The target is a DUF3144 domain-containing protein from Burkholderiaceae.

Target sequence: MTLETTLQQFQDSLPGTDAFVTVKKATRELIDADPAHAAAYFLLYGFARSYVLLYEDQAVTMDFAEAAKQELLGYMQGIARTLHGESAALLAEMNRIVSAYQGGKKTF

Starting nanobody, numbered sequentially along the chain: QLQLVESGGGLVQAGGSMRLSCAASRNIINYLVGWHRQAPGKQRELVAKIFEEGIYYADSVKGRFTISRDNTKNTVYLQMNSLKVEDTAVYYCAAAGPFDFEDYWGQGTQVTVSS

Modelled complex:
């Protein structure tokens, strides 16, 4: 299992909690399987788990679920593009993601 | 590493009121905190949860129970009014954060509602 496989599965999934549960589980496993990139996986794990904690017990609109999916998908794509390159590029992408997350309206 | 201790349970007459407390061993402002209950022979069920300003109640307790939080005391409360015999259960406090791999659970407090 890789981040790229997880990303493809998430991209192809219906919006909603089940898709976020899948990312949560996969990134949790990746932390152990690929500790050299643990911080990147931990960031994505935290986003996925936050959505699950907030919304697993309640209905949300399809528009909200789609927006949440697109936000996490964007973060996963950025991490996947930089994961296997220079460590400075991955760090810069993680910092960009955190800044975007803090400055935006949070769906999770 | 995060410890939760429930208190306030006991015996109460139907129609009565009771307040449960969940005291945390450290700051839980960034945690989702929930009250769950388990009646004899039944599965544990979510009763109420609170995260920041978001609050959820199970349909069976809406209008009768109120969850609240006092961050200066690291404590979450469950005010239970208009108690019914079917509210009899062990009540558990649980806390979960996005960057913890596990949920944290208290030991539970017994609430017994007599007719």
């Amino acid at each position: 299992m890789t981040l790229e496989t997880t990303l493809q599965q998430f991209q192809d999934s219906l919006p909603g909690t089940d898709a976020f549960v899948t990312v949560k589980k996969a990134t949790r496993e990746l932390i152990d399987a690929d500790p050299a990139h643990a911080a990147a996986y931990f960031l994505l794990y935290g986003f996925a788990r936050s959505y699950v904690l907030l919304y697993e017990d309640q209905a949300v609109t399809m528009d909200f679920a789609e927006a949440a999916k697109q936000e996490l998908l964007g973060y996963m794509q950025g991490i996947a593009r930089t994961l296997h390159g220079e460590s400075a590029a991955l760090l810069a992408e993680m910092n960009r993601i955190v800044s975007a997350y803090q400055g935006g309206k949070k769906t999770f | 590493q995060l410890q939760l201790v429930e208190s306030g349970g006991g015996l109460v007459q139907a129609g009565g009121s009771m307040r449960l407390s969940c005291a945390a061993s450290r700051n839980i402002i960034n945690y989702l905190v929930g009250w769950h209950r388990q009646a004899p022979g039944k599965q544990r069920e979510l009763v109420a949860k609170i995260f920041e300003e978001g609050i959820y109640y199970a349909d069976s307790v809406k209008g009768r129970f109120t969850i609240s939080r006092d961050n200066t005391k690291n404590t979450v409360y469950l005010q239970m009014n208009s108690l019914k015999v079917e509210d009899t259960a062990v009540y558990y406090c649980a806390a979960a954060g996005p960057f913890d791999f596990e949920d944290y659970w208290g030991q539970g407090t017994q609430v017994t509602v007599s007719s």

Every structure and binding outcome here comes from computation, and none has been measured.

## Round 1: G54R and F99Y

We begin with G54R in the binder's CDR2 and F99Y in its CDR3, and the predicted hold on the target is tighter. Gly54 has no steady contact, whereas Arg54 lies against the target's Leu54 and hydrogen-bonds to its Tyr55. The binder's Leu32 now reaches that leucine too. Tyr99, like the phenylalanine, rests on target Phe42 and Gly46. We cannot credit either substitution alone, and both enter the running best.

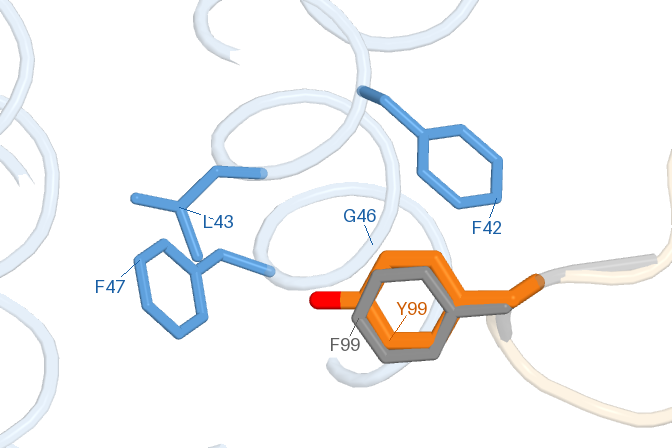
F99Y, with the old side chain gray, the new one orange, and target Phe42, Leu43, Gly46 and Phe47 blue. Throughout, dashed lines are the polar contacts of just the one model drawn; a bond that most other predictions lack is treated as absent in the text.

## Round 2: Y56F

In the modelled complex, the Y56F variant binds about as favorably as the running best. In CDR2, Tyr56 touches target Asp57 and Gln58 and hydrogen-bonds to the Asp57 backbone. Phenylalanine, lacking the hydroxyl, keeps only the Gln58 contact, apparently at little cost. We stay with tyrosine.

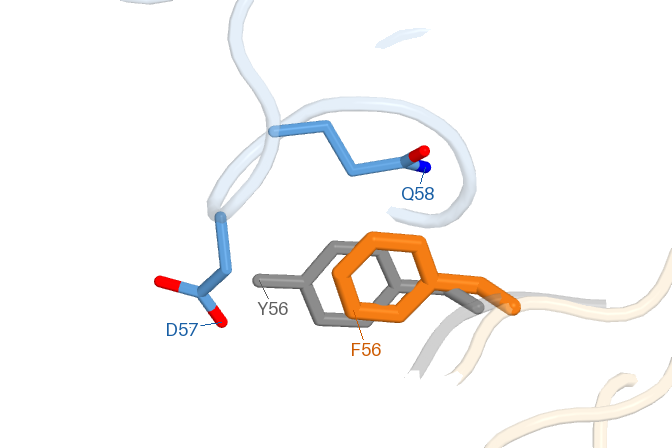
Y56F beside target Asp57 and Gln58.

## Round 3: P98A

The P98A variant looks, by prediction, like a far better binder than the running best. In CDR3, Pro98 leans on target Ser50, while alanine settles against Gly46, a helical turn away. The binder's Tyr99 also gains a hydrogen bond to the backbone of target Leu43. Removing proline's rigid ring may let the loop fit the helix more closely. We carry Ala98 forward.

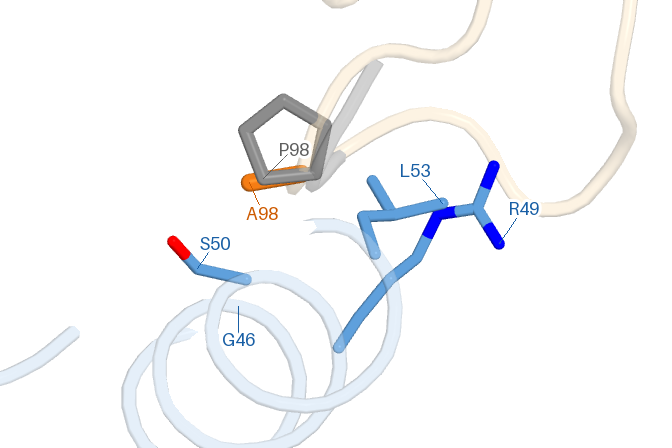
P98A with target Gly46, Arg49, Ser50 and Leu53.

## Round 4: Y99I

If Y99I goes ahead, the running best is expected to be the better binder by far. Tyr99 covers target Phe42 and Gly46 and bonds to the Leu43 backbone. With isoleucine, the binder cannot be placed reliably, so we have no new contacts to read. A shorter, branched side chain probably cannot replace the broad aromatic ring, and we keep tyrosine.

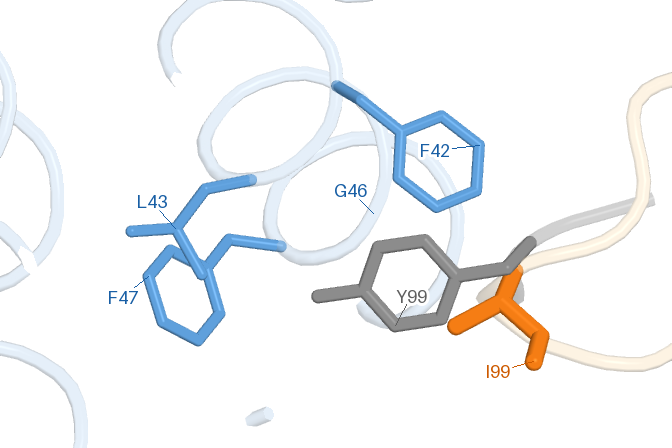
Y99I with target Phe42, Leu43, Gly46 and Phe47.

## Round 5: K49Q and F101Q

Next, K49Q and F101Q in the binder: together they greatly weaken predicted binding. In CDR2, Lys49 forms a salt bridge with target Asp57 and hydrogen-bonds to the backbone of Leu53 and Leu54. In CDR3, Phe101 nestles among target Arg28, Ile31, Phe42 and Tyr45. The variant yields no trustworthy complex. Losing the charge, the ring or both could be responsible, and we take neither substitution.

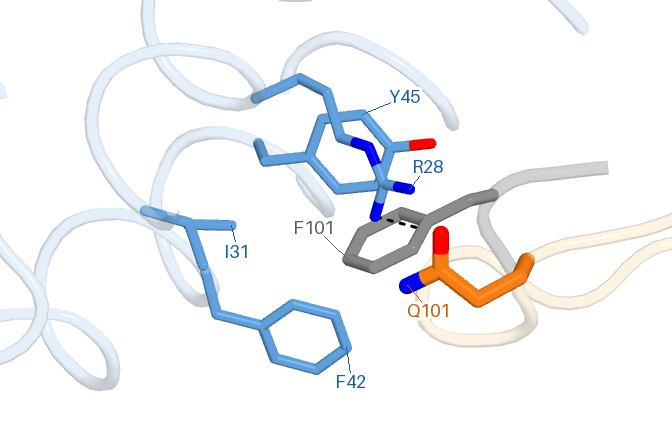
F101Q among target Arg28, Ile31, Phe42 and Tyr45.

## Round 6: A96V and G97Q

The substitutions are A96V and G97Q in CDR3, and the computed hold is much looser. Val96 touches target Leu53 as alanine does, and Gln97 keeps glycine's backbone hydrogen bond to target Arg49. The binder's Tyr99 even adds contact with target Leu43, so the contacts do not explain the loss. Crowding is one possibility. The running best stands.

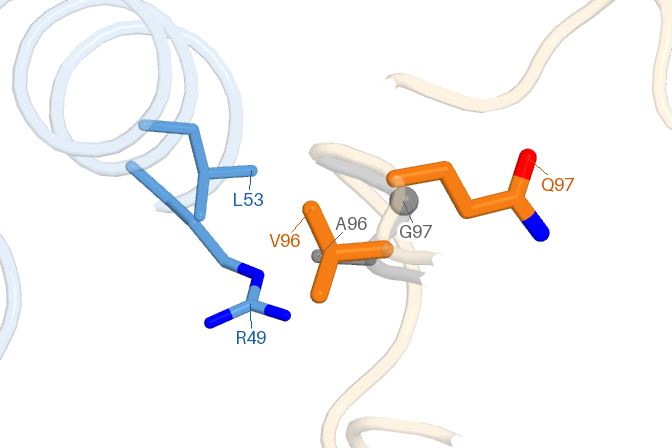
A96V and G97Q near target Arg49 and Leu53.

## Round 7: Y99W

In the modelled complex, the Y99W variant binds far more favorably than the running best. Tyrosine lies on target Phe42 and Gly46; tryptophan spreads over Leu43 and Phe47 as well, and hydrogen-bonds to the backbone at Phe42 as well as Leu43. Since target Gly46 has no side chain, it plausibly leaves a hollow among hydrophobic neighbors that the larger ring fills.

Elsewhere, the binder's backbone gains a hydrogen bond from Glu102 to target Arg49 and loses one from Asp100 to target Tyr45. Trp99 joins the running best.

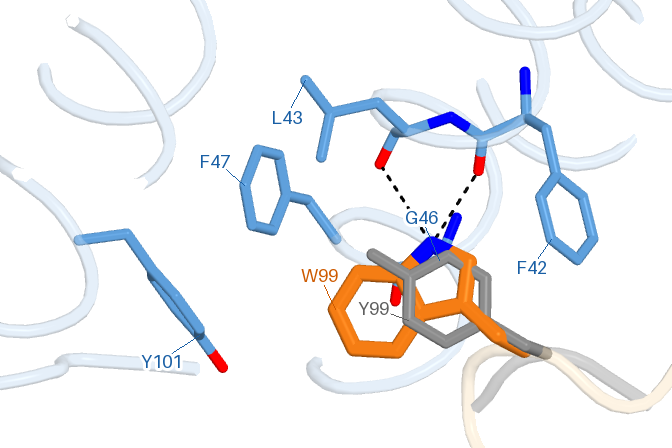
Y99W with target Phe42, Leu43, Gly46, Phe47 and Tyr101.

## Round 8: A98V and D100Q

The variant with A98V and D100Q looks like a far worse predicted binder than the running best. Val98 keeps alanine's contacts with target Gly46 and Ser50. Gln100 keeps the backbone bond to target Arg49 and adds one to Tyr45. Farther off, target Leu54 loses the binder's Leu32 and Phe51 while gaining contact with its Lys49, and the binder's Trp99 loses its bond to target Phe42. Added bulk may shift the binder, though we cannot say which substitution is responsible. We drop both.

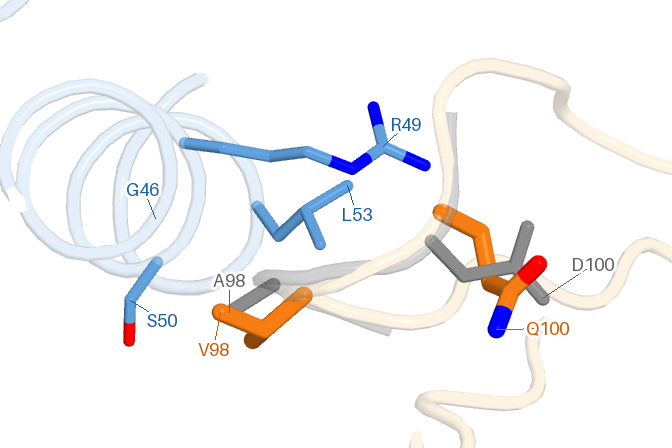
A98V and D100Q with target Gly46, Arg49, Ser50 and Leu53.

## Round 9: Y56F

If Y56F goes ahead now, with Ala98 and Trp99 in place, it is predicted to roughly match the running best. Phenylalanine touches both Asp57 and Gln58 on the target and gives up only tyrosine's hydrogen bond. Again the hydroxyl seems dispensable, but with nothing gained, Tyr56 stays.

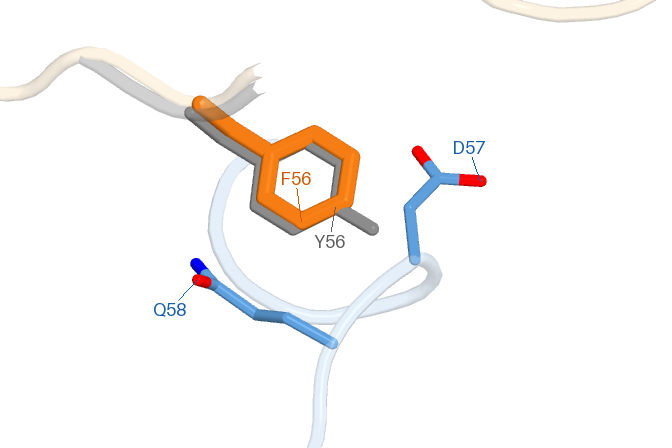
Y56F next to target Asp57 and Gln58.

## Round 10: K49R

Now K49R in the binder: it sharply weakens modelled binding. Arginine keeps the bond to the target's Leu53 backbone, loses the one to Leu54, and pairs with Glu56 instead of Asp57. In CDR3, Trp99 loses its bond to target Leu43, and Glu102 its bond to target Arg49. The charge is unchanged, which suggests that lysine's length and compact tip matter. We keep lysine.

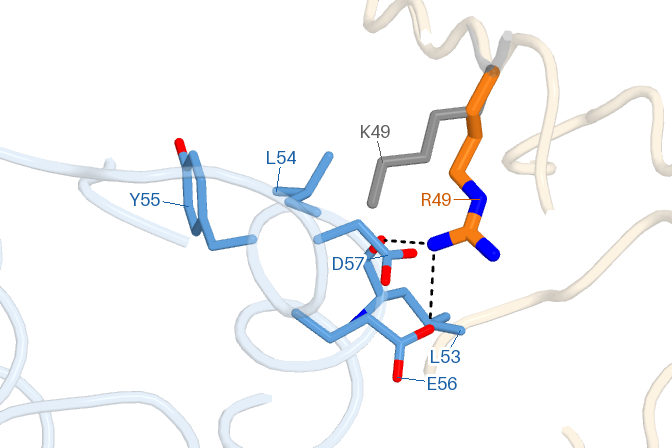
K49R with target Leu53, Leu54, Tyr55, Glu56 and Asp57.

## Round 11: D100Y

The substitution is D100Y, and the predicted hold is looser. Either residue bonds to target Arg49 through its backbone, but with tyrosine the binder loses the bonds from Trp99 to target Leu43 and from Glu102 to target Arg49. Aspartate may help indirectly by supporting the shape of CDR3, and it stays.

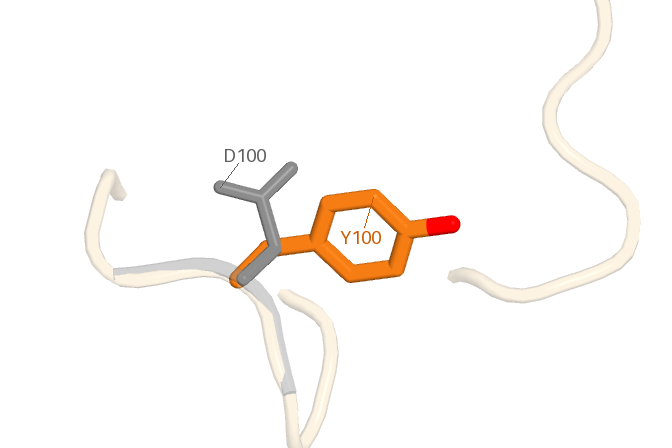
D100Y, with no target residue close enough to be drawn.

## Round 12: A98P

In the modelled complex, the A98P variant binds less favorably than the running best. Proline touches target Gly46 and Ser50 just as alanine does, but the binder's Trp99 loses its bond to target Leu43. This mirrors round 3 and suggests that residue 98 helps position its aromatic neighbor. We retain alanine.

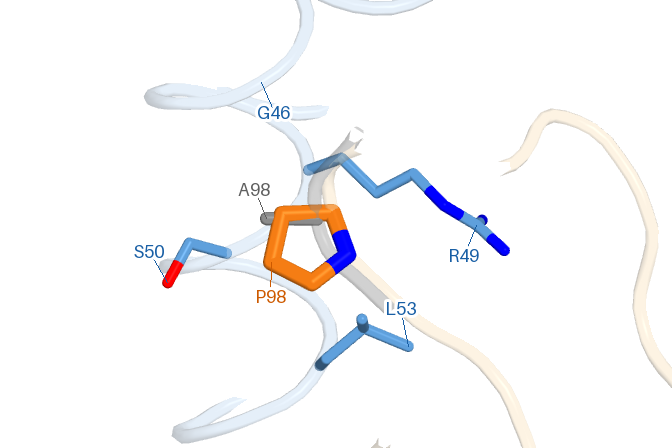
A98P beside target Gly46, Arg49, Ser50 and Leu53.

## Round 13: A96Y

The A96Y variant looks, by prediction, like a worse binder than the running best. Tyrosine meets only target Leu53, as alanine does. The binder's backbone regains the bond from Asp100 to target Tyr45 and loses the one from Glu102 to target Arg49. The extra bulk seems to disturb the loop without finding a new partner, so Ala96 remains.

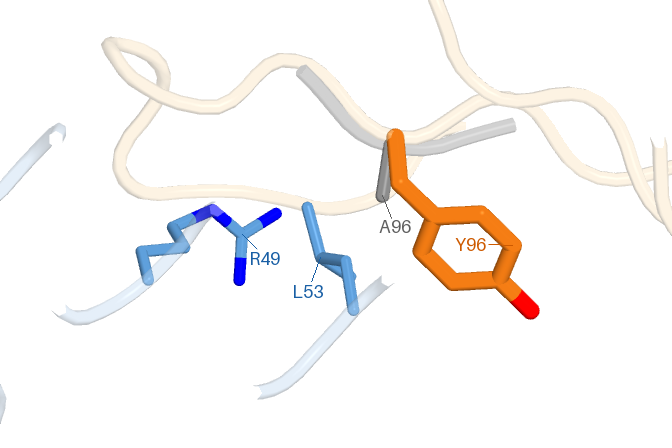
A96Y near target Arg49 and Leu53.

## Round 14: D100A

If D100A goes ahead, the running best is expected to remain the better binder. Alanine preserves aspartate's backbone bond to target Arg49, but the binder's Glu102 loses its own. Both a small and a large replacement fall short, pointing to aspartate's charge or its influence on loop shape more than to size. We keep Asp100.

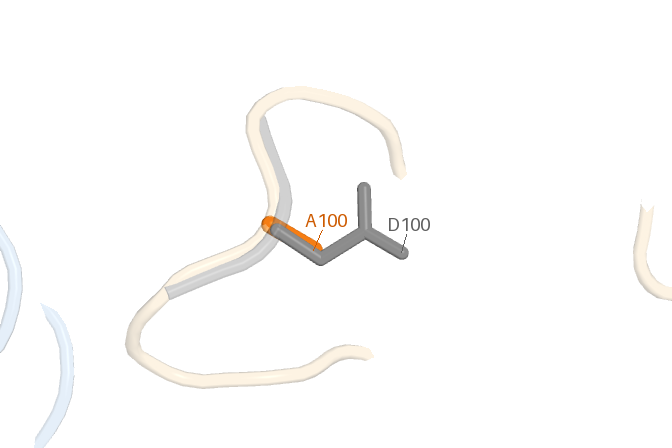
D100A, with no target residue near enough to show.

## Round 15: F51Y and A98P

Next, F51Y with A98P in the binder: the pair weakens computed binding. In CDR2, Tyr51 keeps phenylalanine's contact with target Leu54, while Pro98 keeps alanine's with target Gly46 and Ser50. The binder's Arg54 gains a bond to the backbone of target Lys106, but its Trp99 loses the bond to target Leu43. Proline alone is unfavorable in round 12, so Tyr51 need not be at fault. Neither goes forward.

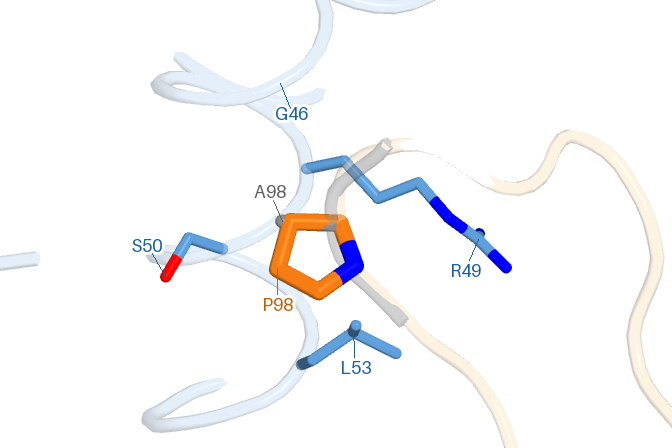
A98P with target Gly46, Arg49, Ser50 and Leu53.

## Round 16: F51Y and G97Y

The substitutions are F51Y and G97Y, and the modelled hold is looser. Tyr51 still rests on target Leu54, and Tyr97 keeps glycine's backbone bond to target Arg49, so the contacts offer no explanation. Glycine's flexibility may matter, but neither substitution is tested alone, and we adopt neither.

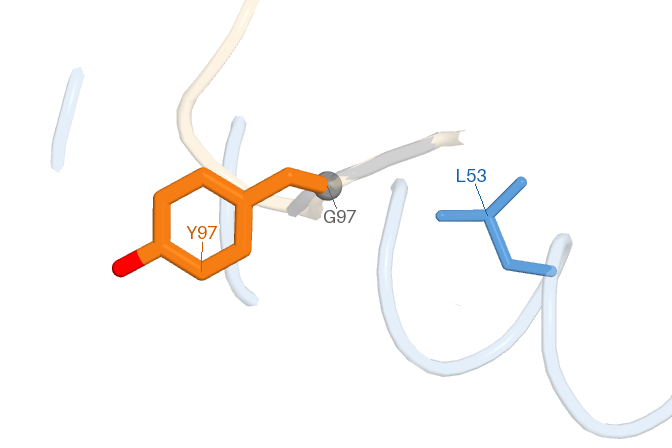
G97Y near target Leu53.

## What the target wants

The overall best is the round 7 design, which carries G54R, P98A and F99W relative to the start and is predicted to bind far better.

Its sequence: QLQLVESGGGLVQAGGSMRLSCAASRNIINYLVGWHRQAPGKQRELVAKIFEERIYYADSVKGRFTISRDNTKNTVYLQMNSLKVEDTAVYYCAAAGAWDFEDYWGQGTQVTVSS

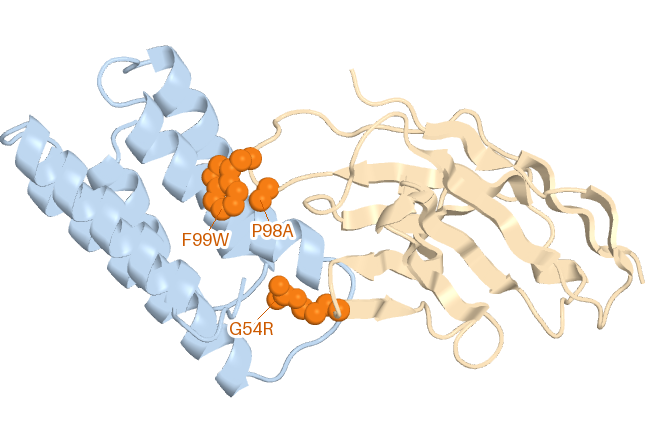
The final complex, with the target pale blue, the binder pale orange, and side chains that differ from the start as orange spheres.

In CDR3, the predictions favor a large aromatic at 99, with tryptophan the best tried, over target Phe42, Leu43, Gly46 and Phe47. They favor alanine at 96 and 98 and aspartate at 100. The best design also keeps Gly97 and seats Phe101 by target Ile31 and Tyr45, though neither position is varied alone. Target Arg49 is held by the loop's backbone and by a salt bridge from the binder's Asp103.

In CDR2, the predictions favor lysine at 49, facing target Asp57. The binder's Phe51 and Arg54 join Leu32 of CDR1 around target Leu54, and binder position 56 accepts tyrosine or phenylalanine.

Finally, the predictions argue against arginine at binder position 49, bulk at 96, proline at 98, isoleucine at 99, and tyrosine or alanine at 100.